Tuning a minibinder against a gamma-glutamylcyclotransferase family protein

The target is a gamma-glutamylcyclotransferase family protein from Herbaspirillum.

Target sequence: MPKVFVYGSLKRGQSNAFMMEGAQFVAPARSVQCWRLVALPHYPALVREEGPCRITGEVWEVPETMMAELDRFEEVPVLYTRQEIEVELEGQEGRTADRLLMAHAYFMPTVLAAAGRELREGRWPA

Starting binder sequence: MTLEEFEERLLALARDGLEANVGLKEFFSPAQGLAKEAAAPHETRLAETEPGSDANRDAANKIVMAKGIKMKVTADYVVEYERRQRERAQQ

Predicted structure:
Amino acid sequence: MPKVFVYGSLKRGQSNAFMMEGAQFVAPARSVQCWRLVALPHYPALVREEGPCRITGEVWEVPETMMAELDRFEEVPVLYTRQEIEVELEGQEGRTADRLLMAHAYFMPTVLAAAGRELREGRWPA
Amino acid sequence: MTLEEFEERLLALARDGLEANVGLKEFFSPAQGLAKEAAAPHETRLAETEPGSDANRDAANKIVMAKGIKMKVTADYVVEYERRQRERAQQ
């Protein structure tokens, strides 16, 4: 079952959390790599560039049939593209290696994200 | 369709949806269709213009703005829809 790392409006308590109905929340998580995160009016975007810090988010298990729905929500492929990144689950005990997994994450092309304000602490909302 | 026309139509869709008690996913589906219609000409311009040119940047900005309008209106819809559901549950 696909795993998805969400860092924006799909997170629990955020405006589009309803879209995650039917998926299973796994844990809070952080990206292993440091990525550039920007704020746009009313939503954030990850950019495929090195950034100042790890990105804060959540991991969900998402039915394969629901992946297409999320891709439509994120307007793939023009607005966002989806790629797998390594993330670390938080709030779990045990070895670091046991908390690492690959999850799909949505990235915005640089040309679209150019007007965004950098979120230097890797968290949205800030 | 201009982004102003898009916003007007999206707000009208939201008002009608709340009056008819349309659920969140049922509202979001046509809202997404409307947003796609609003962004489509700018997606074409983005693909056909020189990366980094003024025209290319303008197209990119319009695509991002269209999503921002959708996100704002959708967020307001969720808040008001859920408020109305809580009121119904108390009866």

All structures and binding effects described here are computed predictions, not laboratory measurements.

What does K72R do in the binder's third helix, where the lysine rests against target H42? Predicted binding is essentially unchanged, so the starting design remains the current lead. Arginine meets the same histidine, suggesting that either long, positive side chain serves.

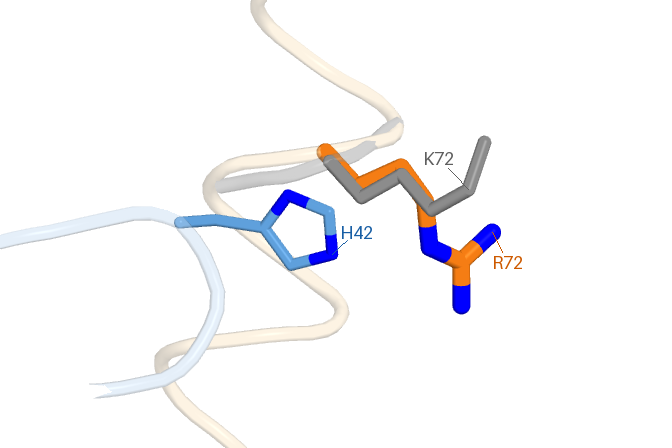
K72R beside target H42, with the old side chain in gray, the new one in orange and the target in blue. These views use one predicted model apiece and draw its polar contacts as dashes; some don't hold up in repeat predictions, and the text doesn't count them.

How do N56D and V64W fare in that helix, where N56 grazes target V111 and V64 sits against target L40 and L112? Predicted affinity decreases sharply, and both are dropped. Tryptophan reaches target P41 and A115 but leaves L112, while binder A60 and I63 lose hydrophobic contacts. Its bulk may push the helix out of place, though N56D could contribute.

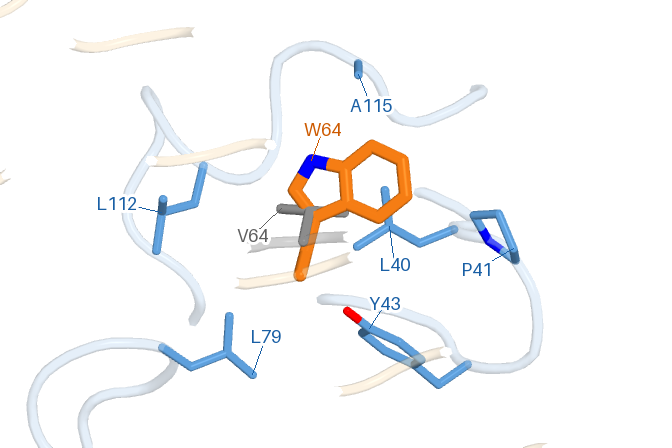
V64W among target L40, P41, Y43, L112 and A115.

Binder K67, also in the third helix, lies against target Y43, L79 and Y80 and forms a salt bridge with E74. What follows from K67R? Predicted binding is improved, making this the current lead. Arginine keeps those contacts and adds a salt bridge to target E75 and a hydrogen bond to the F73 backbone. Its broad guanidinium group probably engages more partners than lysine's amine can.

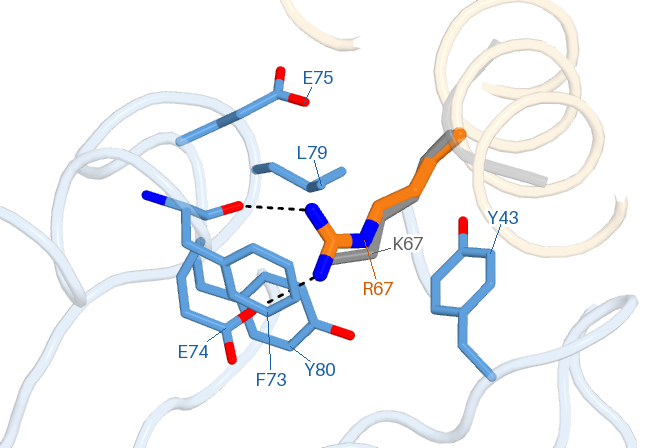
K67R with target Y43, F73, E74, E75, L79 and Y80.

In the binder's second helix, F28 touches target F18 and F73, while E43 touches target V78 close to E75. What about F28Y with E43I? The pair is predicted to be advantageous and joins the current lead. Both residues keep their packing partners, and binder I63 and T74 gain contacts with target L79 and F18, respectively. Removing a negative charge near E75 plausibly relieves repulsion, but neither mutation is tested alone.

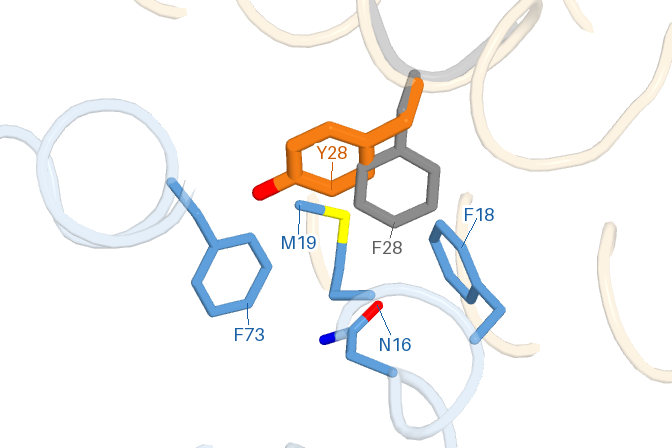
F28Y near target N16, F18, M19 and F73.

What happens with L24F and M71V, given that second-helix L24 meets target F18 and third-helix M71 meets target Y43 and F73? This variant is predicted to bind far worse and is set aside. Phenylalanine adds target M19, but binder K25 and Y28 lose their hold on F18, and valine only skims target N16 and H42. Crowding at one site and lost reach at the other may both matter.

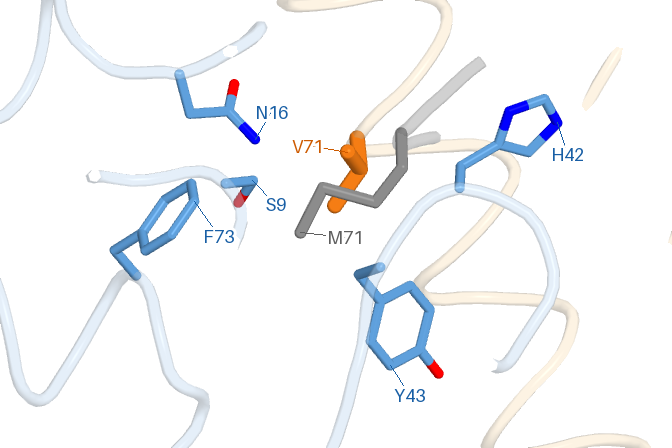
M71V with target N16, H42, Y43 and F73.

Binder N56 lightly brushes target V111, whereas R67 bridges to target E74 and E75 and lies along Y43, L79 and Y80. How does N56I with R67G compare? Predicted binding is greatly reduced, and the current lead stands. Isoleucine still only brushes V111, while glycine retains just a faint contact with Y43. Losing the arginine's network is the likelier cause.

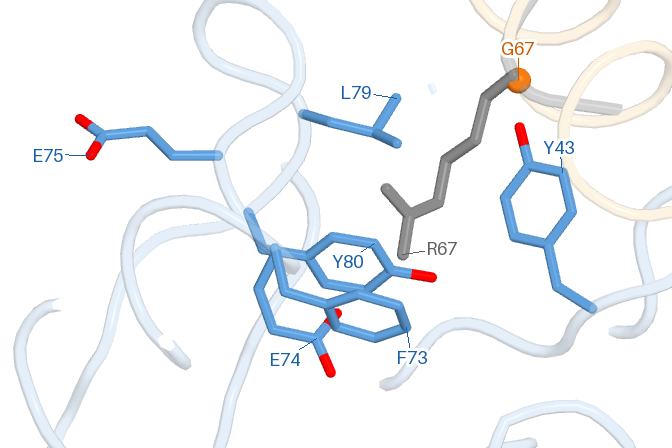
R67G beside target Y43, F73, E74, E75, L79 and Y80.

What if R67F replaces that salt-bridging arginine while G68I enlarges its neighbor, which hardly reaches target P41, H42 and Y43? Predicted affinity decreases, so neither is kept. Isoleucine now packs against P41 and Y43, and phenylalanine against target E75 and L79. The salt bridges vanish, however, as does binder V64's backbone hydrogen bond to Y43. The new packing seems insufficient to replace these polar links.

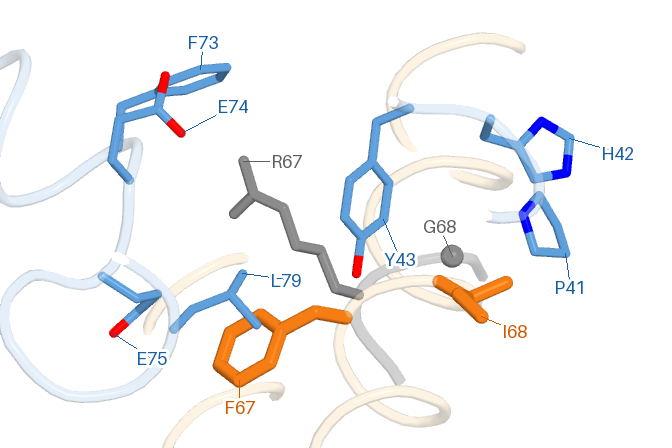
R67F and G68I among target P41, Y43, E74, E75 and L79.

Second-helix K25 lies across target F18 and M19 and pairs with E69, while binder K72 touches target H42. What comes of K25I with K72N? The combination is predicted to be damaging and is left behind. Asparagine keeps H42, but isoleucine holds only F18. Lysine probably suits position 25 because it offers both a greasy stem and a charged tip.

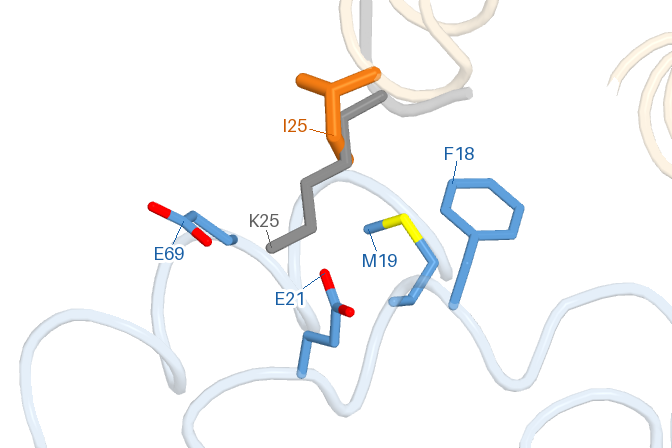
K25I near target F18, M19, E21 and E69.

How does the binder respond to L24W and K25D, where both old residues touch target F18 and the lysine also reaches M19 and E69? Predicted affinity decreases steeply, leaving the current lead in place. Tryptophan contacts F18 and M19, but aspartate finds no lasting partner, and binder Y28 and T74 come off F18. An acid near E69 may be repelled, and the large ring may displace its neighbors.

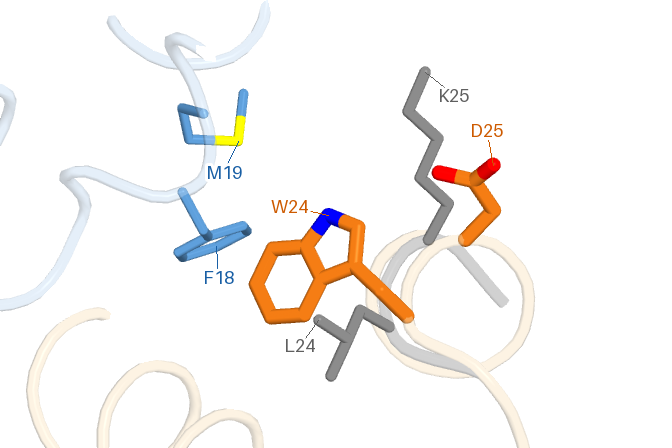
K25D and L24W by target F18 and M19, with the old binder overlaid on the new pose.

Binder Q32, in the second helix, hydrogen bonds to the backbone of target R72. What does Q32F do alongside K25L, which replaces the partner of target E69? The design is predicted to bind worse and is not retained. Phenylalanine lies against target R72, F73 and E75 without the hydrogen bond, and leucine keeps only F18. Again, nonpolar contact appears a poor exchange for polar pairing.

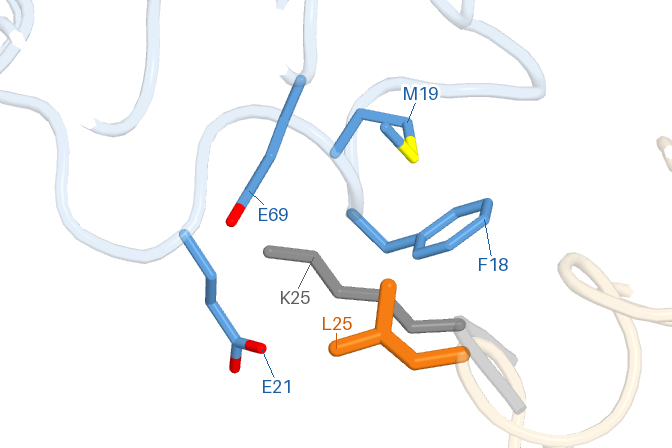
K25L with target F18, M19, E21 and E69.

What about R67I and M71T, at binder positions that share target Y43, with arginine also holding E74 and E75 and methionine reaching F73? Predicted binding is strongly reduced, and both are discarded. Isoleucine retains target Y43 and L79, threonine touches H42 instead, and binder K70 loses its salt bridge to E75. These shorter, branched residues probably lack the reach and charge the patch favors.

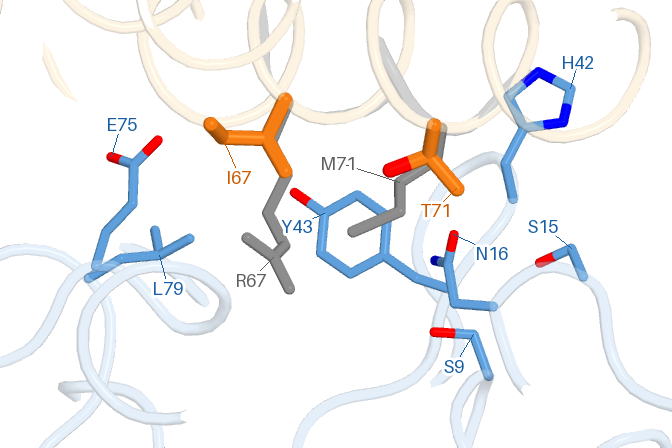
R67I and M71T among target N16, H42, Y43, E75 and L79.

Third-helix A60 nestles against target V111 and L112. What results from A60F together with R67K, which restores lysine beside target E74 and E75? This step is predicted to be very damaging, so the current lead holds. Phenylalanine meets target L79, M108 and L112, but binder L46, I63 and V64 lose contacts, and lysine misses E75. The ring may act as a wedge, compounding the loss of arginine.

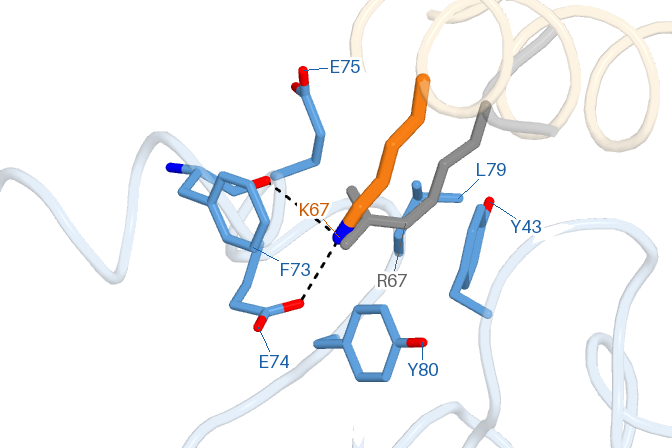
R67K beside target Y43, F73, E74, E75, L79 and Y80.

And what if R67K comes with I63S, at a third-helix position touching target L79 and L112? Predicted affinity decreases, and the pair is dropped. Serine scarcely reaches L112, while lysine keeps target E74 but gives up E75 and the F73 backbone. Lysine has already ranked below arginine here, so the serine's own cost is uncertain.

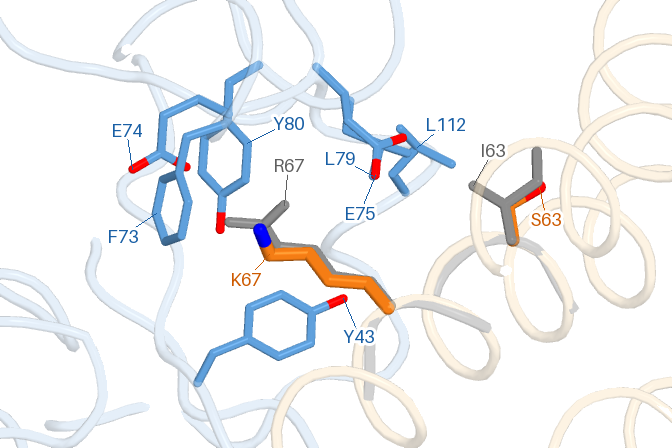
R67K and I63S with target F73, E74, E75, L79 and L112.

Second-helix L46 leans on target V111. How does L46F fare with R67L, at the position facing target E74 and E75? The variant is predicted to bind much worse and goes no further. Phenylalanine adds target L112 as binder A60 and I63 lose contacts there or at V111, and leucine keeps only target Y43 and L79. Leucine seems to mimic arginine's stem without replacing its charged head.

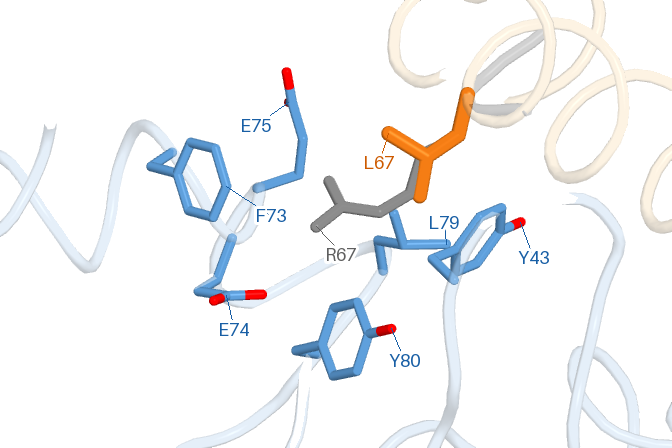
R67L near target Y43, F73, E74, E75, L79 and Y80.

First-helix F6 makes no persistent target contact, while third-helix K70 forms a salt bridge with target E75. What do F6L and K70L bring? Predicted affinity increases, and both enter the current lead. Neither leucine steadily touches the target, though binder Q32 gains hydrogen bonds to target E75 and the F73 backbone. With the salt bridge and some packing on target L79 and Y80 lost, the contacts do not clearly explain the gain.

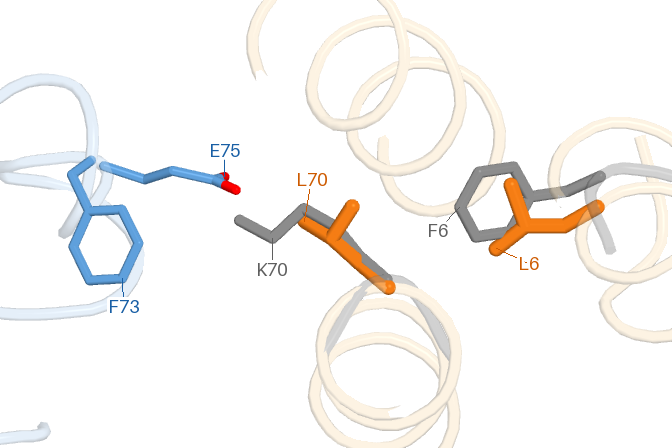
K70L and F6L, shown with target F73 and E75.

What does I43T change, where the binder's isoleucine rests on target V78? The mutation is predicted to be tolerated, with no clear gain, so the current lead keeps isoleucine. Threonine only grazes V78, and binder M71 slips off target F73. Close packing at position 43 therefore seems dispensable.

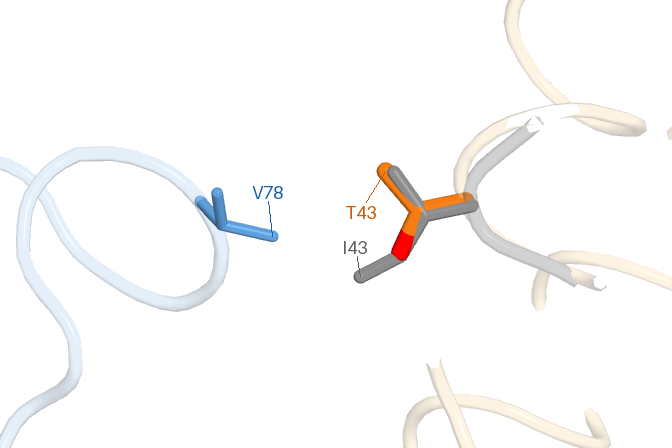
I43T next to target V78.

The best design overall carries F6L, F28Y, E43I, K67R and K70L. It is predicted to bind far better than the start, and its interface is modelled with confidence.

Final binder sequence: MTLEELEERLLALARDGLEANVGLKEFYSPAQGLAKEAAAPHITRLAETEPGSDANRDAANKIVMARGILMKVTADYVVEYERRQRERAQQ

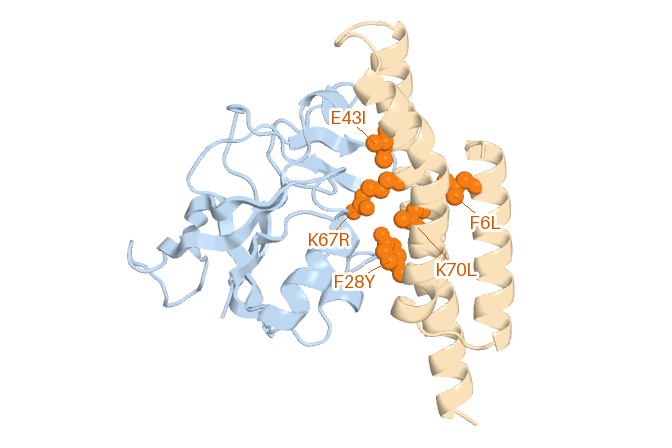
The final complex, with the target pale blue, the binder pale orange and the side chains that differ from the start as orange spheres.

Against this target, the predictions favor arginine at binder position 67, where it can lie along target Y43 and L79 while bonding to E74, E75 and the F73 backbone. This is the only gain traced to a single mutation. Paired changes suggest keeping lysine at 25 for target F18, M19 and E69, glutamine at 32 for hydrogen bonds, and a long, flexible methionine at 71.

The favored hydrophobic contacts come from binder L24 and Y28 around target F18, and from the modestly sized A60, I63 and V64 around target L112. Position 43 does well with uncharged isoleucine or threonine, 72 accepts lysine or arginine, and 70 need not be charged. The predictions argue against removing the positive charge at 25 or 67, and against bulky aromatic rings at 24, 46, 60 or 64, although each of those changes appears only alongside another mutation.